# Substitutions in a minibinder against a putative PIN family toxin

The target is a putative toxin-antitoxin system toxin component of the PIN family, from Gammaproteobacteria.

Target sequence: MKMNKLPQIVIDTCVLISALLSRQGASFNLLKRLGTGEFEINLSVPLCFEYESIAKRIALEKQLQLTEKDIEELVEIMTKSANLWKIYFLTRPFLPDPNDELLLELAFHANCDFIVTHNLKDFRGVKDYFGIEVVTPKQFIQFLETQHQE

Starting binder sequence: NEKKEEEEEIEYLMREIKEAAKLAAKFLERFIERKRKGSNEEAVSIAFLLFIQAINKLPRLIAKLEEAEKKQQ

The two are predicted to dock like this:
Amino acid sequence: MKMNKLPQIVIDTCVLISALLSRQGASFNLLKRLGTGEFEINLSVPLCFEYESIAKRIALEKQLQLTEKDIEELVEIMTKSANLWKIYFLTRPFLPDPNDELLLELAFHANCDFIVTHNLKDFRGVKDYFGIEVVTPKQFIQFLETQHQE
Amino acid sequence: NEKKEEEEEIEYLMREIKEAAKLAAKFLERFIERKRKGSNEEAVSIAFLLFIQAINKLPRLIAKLEEAEKKQQ
């Protein structure tokens, strides 16, 4: 499917964490493409806090040589590159995990085309009910490659 | 007025280009230093990622600057 507008996405925290843990994967490759004009990311203040909080915790737990400054600068660059949204919680949660629900609410309010996550099972029903595609980083990159063709 | 807003946009874009270049240089130096120290792969990779993201901004900012300069003429 060809889109007339830049794909609007939200990136699940697990994708950010995967990119920090491995340069070899699609998560890292997706984050390398930020700012190229191929897609736009959408963020909220709570999601930015979640990114920083979880990334700092994982870096400590796994004894990575990442500094807090590294993580703060990554989130800052992502924030400056993003469309920023104020979130309103749904009155009836659709998903069991509150963090997944927060991501869904952002995607819905921002009129996103994609939720990019490694945890497709956690978002069962989202496509059918909200019309938002739920894809892995690899699947999203494959989608971008179809958009570059004439 | 409109002319004043265009001059402010040009100055803003020049500052943004300079800041993106400074960030790219900072992150490249961080990458080089971590390679020299033998830091683990994750630490090297995040410095590289930050560098690439800073570099990615430059072509678009420069294009915007050139468009803003055309409008002023």

All complexes described here are computer models, and the binding outcomes are predictions drawn from them, not measurements.

Variant 1. R30F+R60Y is expected to reduce affinity sharply relative to the starting design, which serves as the first template. In the binder's first helix, R30 forms salt bridges with target D70 and E73, although it also lies near the like charge of target K69. R60, in the second helix, rests against target G37. The variant cannot be placed reliably on the target, so its new contacts are unknown. Putting an uncharged ring opposite acidic side chains is a plausible cause, but the effect of R60Y cannot be separated from it.

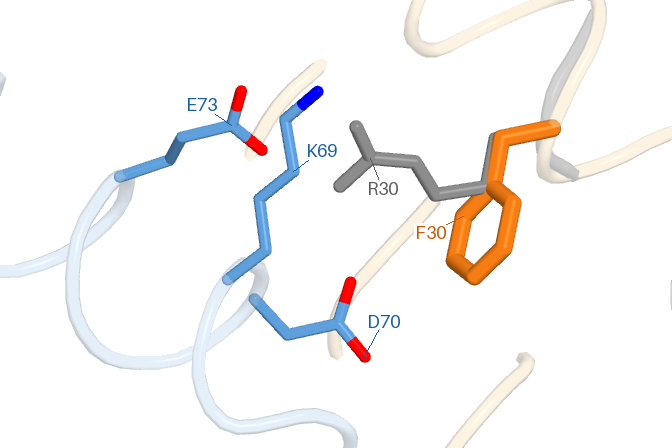
R30F, with the variant laid onto the earlier design's pose near target K69, D70 and E73; the old side chain is gray, the new one orange and the target's residues blue. Only one of the repeated predictions is pictured each time, with dashes for its possible hydrogen bonds; the text counts only contacts that most of the models share.

Variant 2. F27K scores below the template. The phenylalanine, in the first helix, lies against target E73 and I77. Lysine gives up that packing for a salt bridge to E73, while binder K26 loses its own bridge to the same glutamate, so the charge pair has merely moved. Elsewhere, binder Q53 gains backbone hydrogen bonds to the target, but binder N56 slips off target G35 and T36, and binder K35 approaches the like charge of target R23. The exchange suggests that nonpolar bulk is more useful at position 27 than another positive charge.

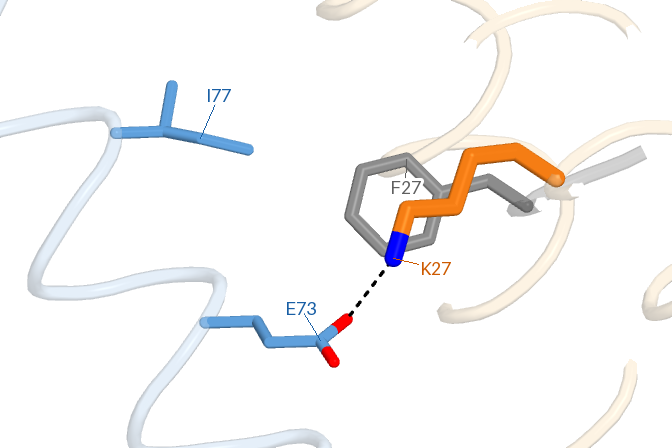
F27K beside target E73 and I77.

Variant 3. R34K brings a large drop in predicted affinity. Both side chains form a salt bridge from the first helix to target D70. With lysine, binder L23 gains contact with target I77, but binder I46 and L50 lose their packing against target D70 and E73, respectively. Arginine's longer reach and broad guanidinium group may hold the helices in a better position, though these modest contact changes do not fully explain so large a loss.

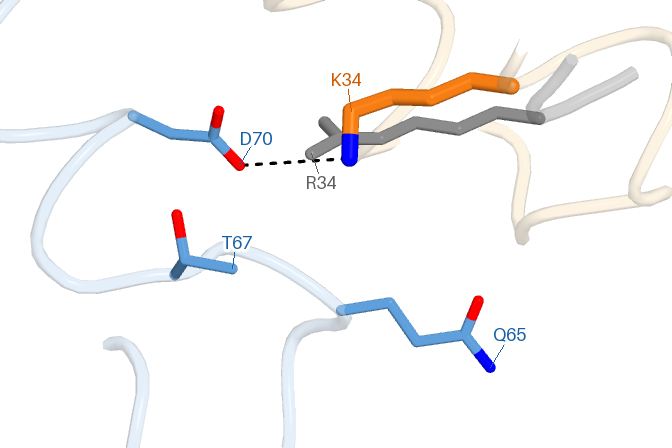
R34K with target Q65, T67 and D70.

Variant 4. Q53I is expected to enhance affinity and becomes the new template. The glutamine, in the second helix, hydrogen bonds to the backbone of target L31 and packs against target L34 and I77. Isoleucine keeps the packing and gives up the hydrogen bond, and binder F27 loses its contact with I77. The improvement therefore comes without added contacts. A likely reason is that these greasy surroundings suit a branched hydrocarbon better than an amide, which must shed water to enter them.

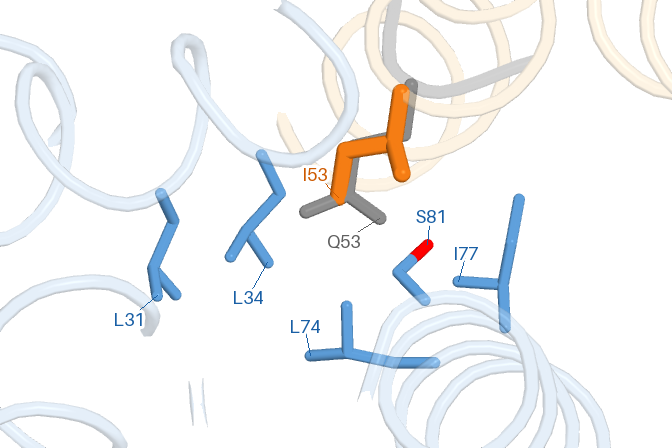
Q53I among target L31, L34, L74, I77 and S81.

Variant 5. N40S+K57L scores above the template, and both substitutions are carried forward with Q53I. In the loop between the binder's helices, N40 packs against target Q65 and hydrogen bonds to it through the backbone; serine keeps these interactions and adds a side-chain hydrogen bond. In the second helix, K57 only grazes target G35, K80 and S81, whereas leucine settles against I77, K80 and S81. Binder L23 also comes to rest on K80. Leucine plausibly extends the nonpolar patch around binder I53 while removing a positive charge near the target lysine, but either substitution could account for the gain.

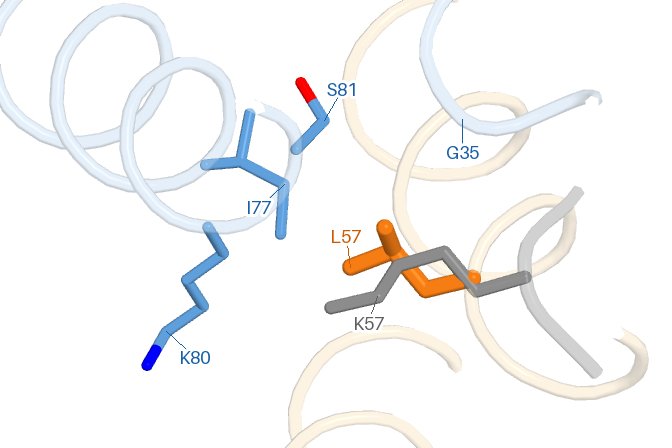
K57L near target G35, I77, K80 and S81.

Variant 6. F48V+A54G is expected to reduce affinity, so the template stays as it is. Binder F48 packs from the second helix against target F28. The shorter valine loses that contact and only brushes target R23, and binder S45 also comes away from F28. New contacts from binder F27 to target I77 and from binder E42 to target Q65 apparently do not compensate. Position 54 is barely in reach of I77 as either alanine or glycine. The cost could come from uncovering F28, from glycine weakening the helix, or from both.

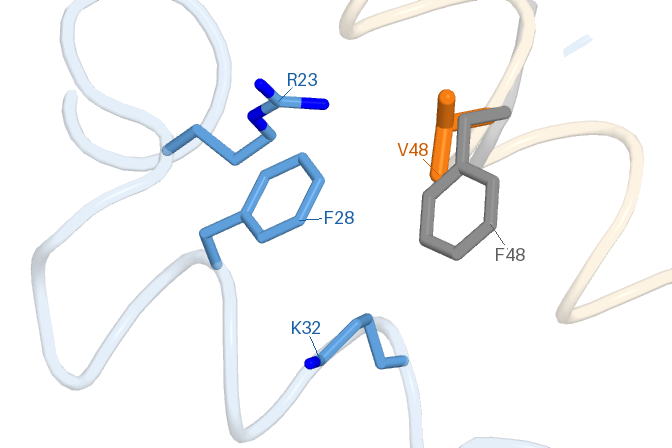
F48V with target R23, F28 and K32.

Variant 7. Y12E+S45G scores level with the template and is not kept. Position 12, in the first helix, makes no lasting contact with the target in either form. Binder S45 packs against target R23 and F28, which glycine scarcely reaches, while binder F48 picks up a contact with target K32. The serine's packing seems to contribute little, or else its loss is offset by the neighboring ring.

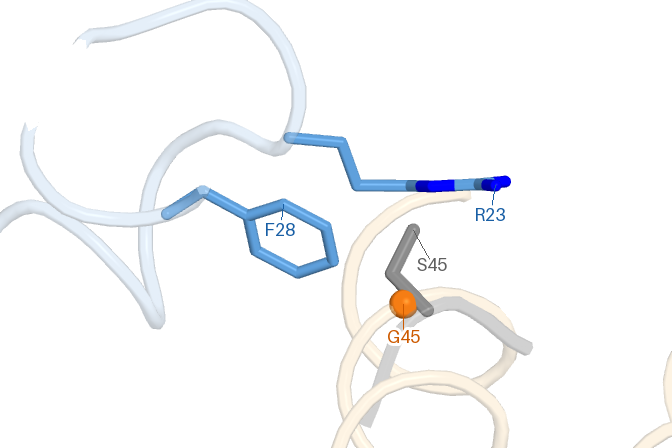
S45G beside target R23 and F28.

Variant 8. With E7K+I32E, predicted affinity is essentially unchanged. Both positions are in the first helix, and neither engages the target before or after substitution. Binder L57 loses its contact with target I77, at no evident cost. A charge reversal and a new acidic group appear to be tolerated away from the interface, but they give no reason to replace the template.

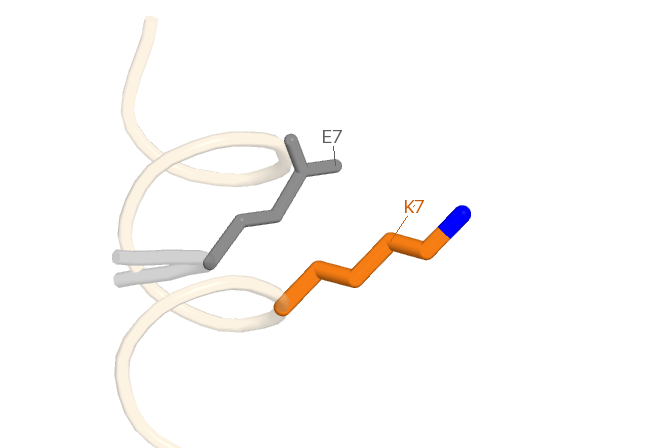
E7K, with no target residue close enough to be drawn.

Variant 9. S39G+F48Y scores about the same as the template, which is retained. Loop position 39 stays clear of the target as serine or glycine. Tyrosine at binder position 48 preserves the packing against target F28 and also reaches target R23. Set beside the valine in variant 6, this is consistent with a preference for an aromatic ring here, although both variants carry another substitution. The extra contact brings no apparent benefit.

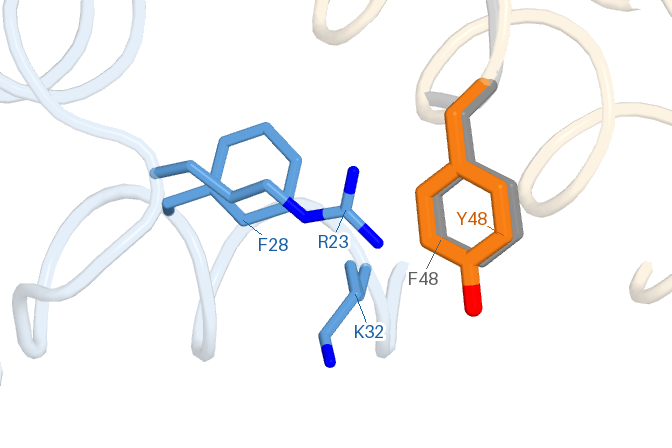
F48Y with target R23, F28 and K32.

Variant 10. E42D+L57F is expected to leave affinity about where it is. Near the start of the second helix, binder E42 lies against target L64 and L66. The shorter aspartate packs against L64 and Q65 and hydrogen bonds to the backbone of Q65 and L66. Phenylalanine at binder position 57 keeps leucine's contacts with target I77, K80 and S81 and extends to G35. The site evidently has room for a ring, but the added interactions yield no net gain, and neither substitution is adopted.

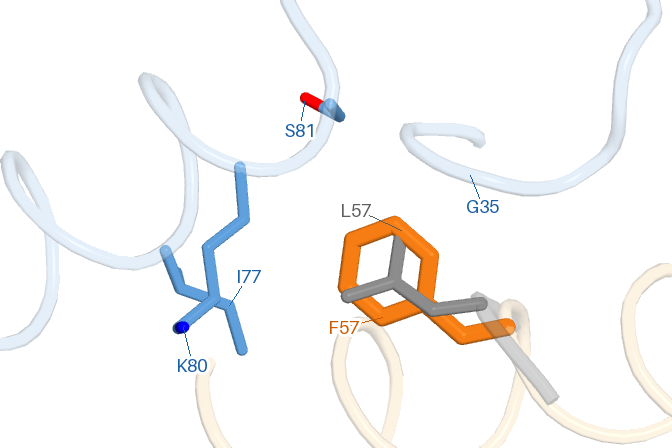
L57F among target G35, I77, K80 and S81.

Variant 11. S39M scores neither above nor below the template to any clear degree and is set aside. The serine in the binder's loop has no steady partner on the target, and the longer methionine only skims target Q65. Together with the glycine in variant 9, this suggests an exposed position where side-chain size matters little.

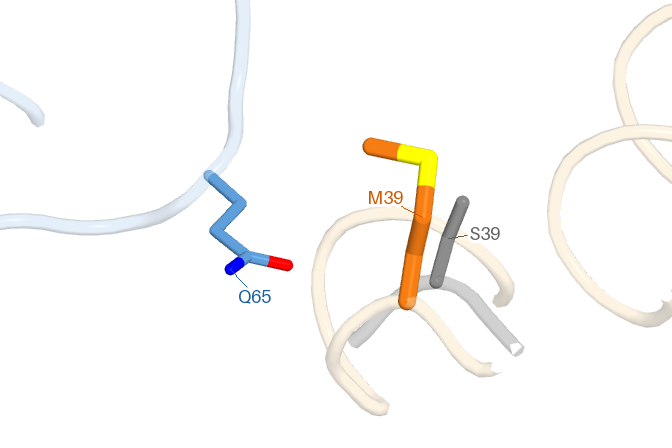
S39M near target Q65.

Variant 12. For S45D, no real change in affinity is expected, and the template stands. Aspartate keeps the serine's packing against target R23 and F28 and adds a salt bridge to R23. Binder E42 also gains contact with target Q65. The charges are complementary, but a salt bridge exposed to water often does little more than repay the cost of desolvating its partners, which may be the case here.

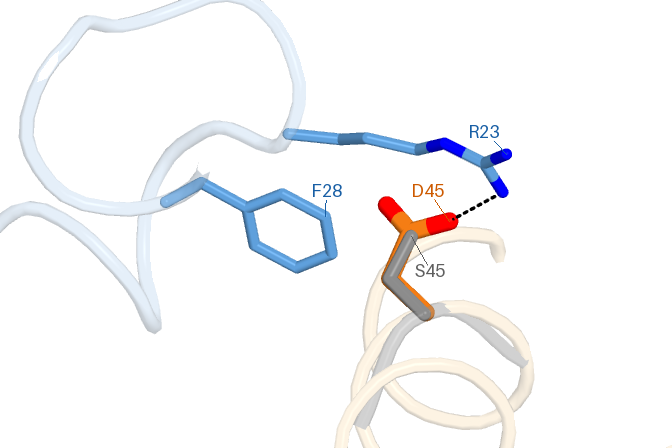
S45D beside target R23 and F28.

Variant 13. E9W scores on a par with the template and is not carried forward. Neither glutamate nor tryptophan makes sustained contact with the target from this early part of the first helix. The large ring presumably adds nothing because it has no target surface to cover.

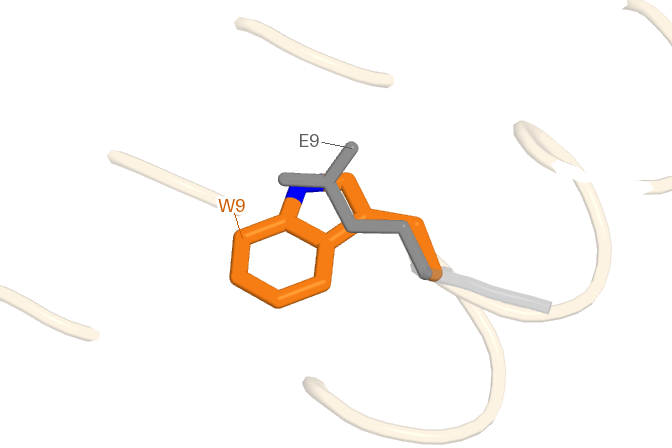
E9W, with no target residue near enough to be shown.

Variant 14. K26R+L49F falls far below the template in score. Arginine at binder position 26 preserves the salt bridge to target E73. Binder L49, in the second helix, sits among target F28, L31, K32 and L74; phenylalanine keeps F28, L31 and K32 but loses L74 and reaches A19. Around it, binder S45 leaves target F28, while binder E41 and A54 meet target R23 and I77, respectively. These shifts suggest that the ring fits the leucine's pocket poorly and displaces the helix, although a contribution from K26R cannot be excluded.

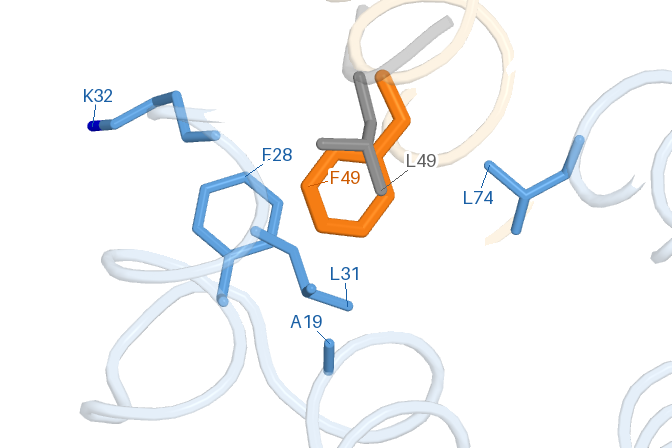
L49F among target A19, F28, L31, K32 and L74.

Variant 15. E19D has little effect on expected affinity, and the template keeps its glutamate. Binder E19 forms a salt bridge from the first helix to target K80. Aspartate, shorter by a methylene group, makes no steady contact with the target. Since the bridge disappears without a clear penalty, it is probably a minor part of the interface.

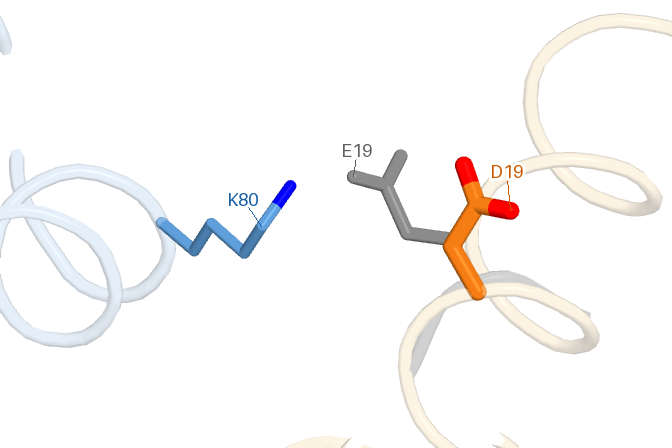
E19D with target K80.

Variant 16. L49K is expected to reduce affinity greatly. The template's leucine is surrounded by target F28, L31, K32 and L74, and with lysine in its place there is no dependable model of the bound complex. The likely difficulty is burying a positive charge in a largely hydrophobic pocket that already has a target lysine at its rim. Because this substitution is made alone, it shows directly how sensitive the prediction is to binder position 49.

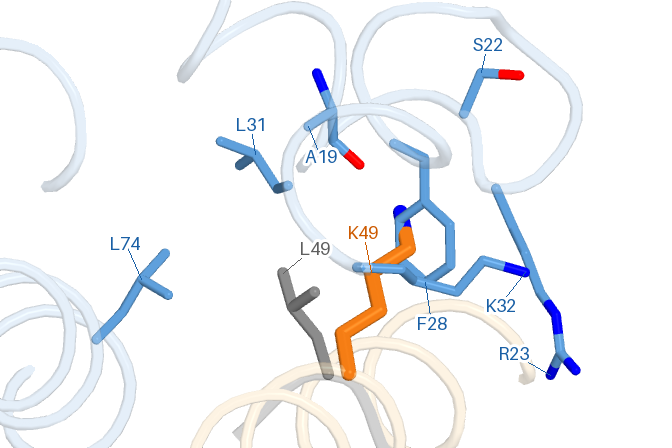
L49K, with the variant laid onto the earlier design's pose among target A19, S22, R23, F28, L31, K32 and L74.

Variant 17. A43W+L49V scores far below the template. In the second helix, binder A43 lies just within reach of target Q65 and L66, and tryptophan packs against Q65. Valine at binder position 49 still meets target F28 and L31 but falls short of K32 and L74. Binder I46 shifts from target L20 toward L74, binder N56 loses target T36, and binder E41 gains target R23. An underfilled pocket would fit the other results at position 49, though the bulky tryptophan may also disturb the fit.

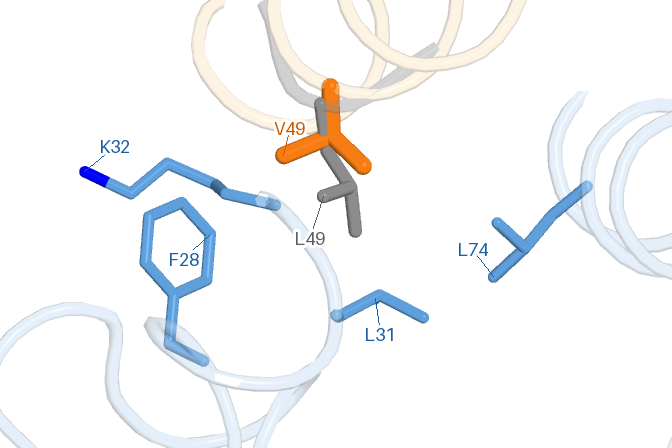
L49V with target F28, L31, K32 and L74.

Variant 18. L23M+E41P is expected to bind about as well as the template and is not adopted. Binder L23 packs from the first helix against target K80, and the more flexible methionine reaches both K80 and I77. Binder E41 has only a marginal contact with target R23, which proline gives up, and neighboring binder E42 comes away from target L66. Proline is probably tolerated because it falls at the start of the second helix, where it disrupts little backbone hydrogen bonding.

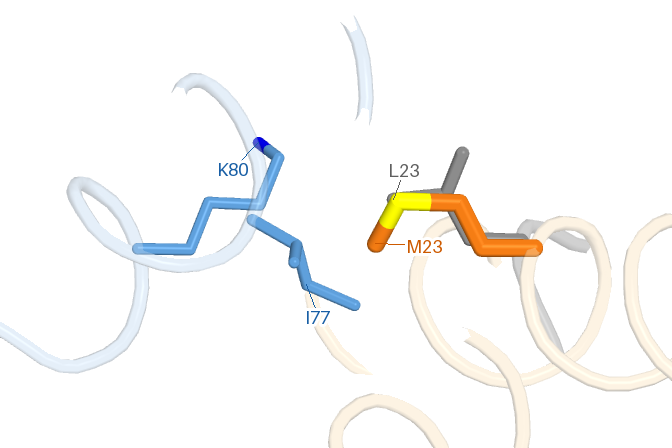
L23M beside target I77 and K80.

Variant 19. K26S scores much the same as the template, which remains in place. The lysine's salt bridge to target E73 is lost, and serine finds no lasting partner on the target. Binder R30 also pairs with E73 in the template, which may make the lysine redundant. This tolerance points toward L49F as the likelier source of the loss in variant 14, without proving it.

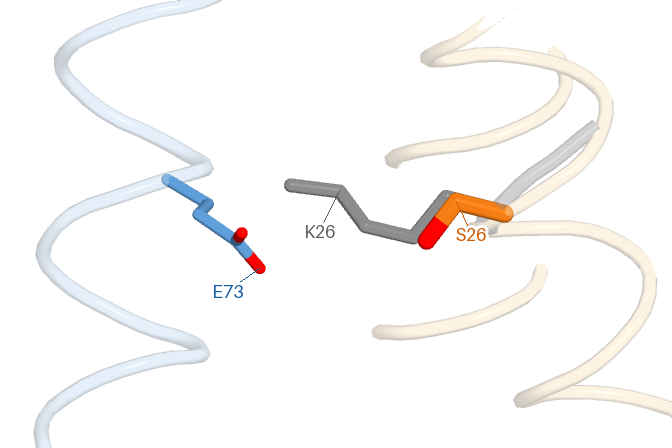
K26S near target E73.

The best design is variant 5, which differs from the start by N40S+Q53I+K57L. It scores far above the starting design, and its interface is modeled with confidence.

Final binder sequence: NEKKEEEEEIEYLMREIKEAAKLAAKFLERFIERKRKGSSEEAVSIAFLLFIIAINLLPRLIAKLEEAEKKQQ

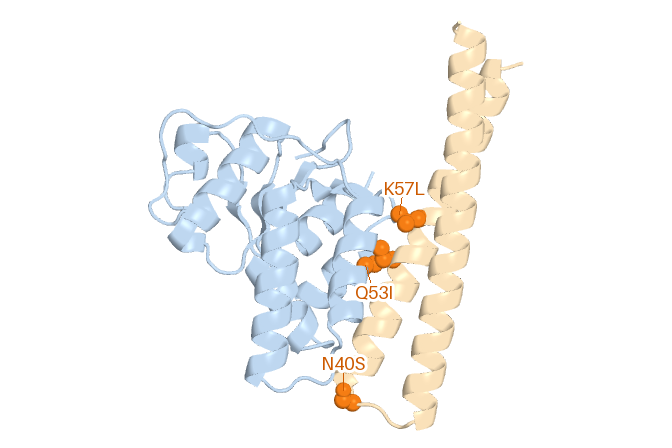
The whole final complex, with the target in pale blue, the binder in pale orange and the side chains that differ from the start as orange spheres.

The predictions favor a binder that lays a well-fitted nonpolar helix face across target F28, L31, L34, L74 and I77. Binder position 49 appears to need leucine's size and shape: lysine alone is very costly, and the variants carrying phenylalanine or valine also score far lower. Isoleucine is preferred to glutamine at position 53, even at the price of a hydrogen bond. Leucine or phenylalanine suits position 57, although the gain with leucine is seen only together with serine at position 40, which hydrogen bonds to target Q65. An aromatic ring at position 48 and phenylalanine at position 27 are worth keeping. Binder I46, L50, I52 and N56 complete this surface in the model but are untested.

Opposite target D70 and E73, the models favor arginine. This is clearest at binder position 34, where even lysine is a poor replacement. R30 probably matters too, but it is changed only together with R60. The salt bridges from binder E19 and K26 each appear dispensable, and a new one from position 45 brings no predicted gain. Positions 7, 9, 12, 32 and 39 accept the changes tried without improving the score. The changes to avoid are charge or a mismatched size at position 49, lysine at position 27 or 34, and the paired substitutions R30F+R60Y and F48V+A54G.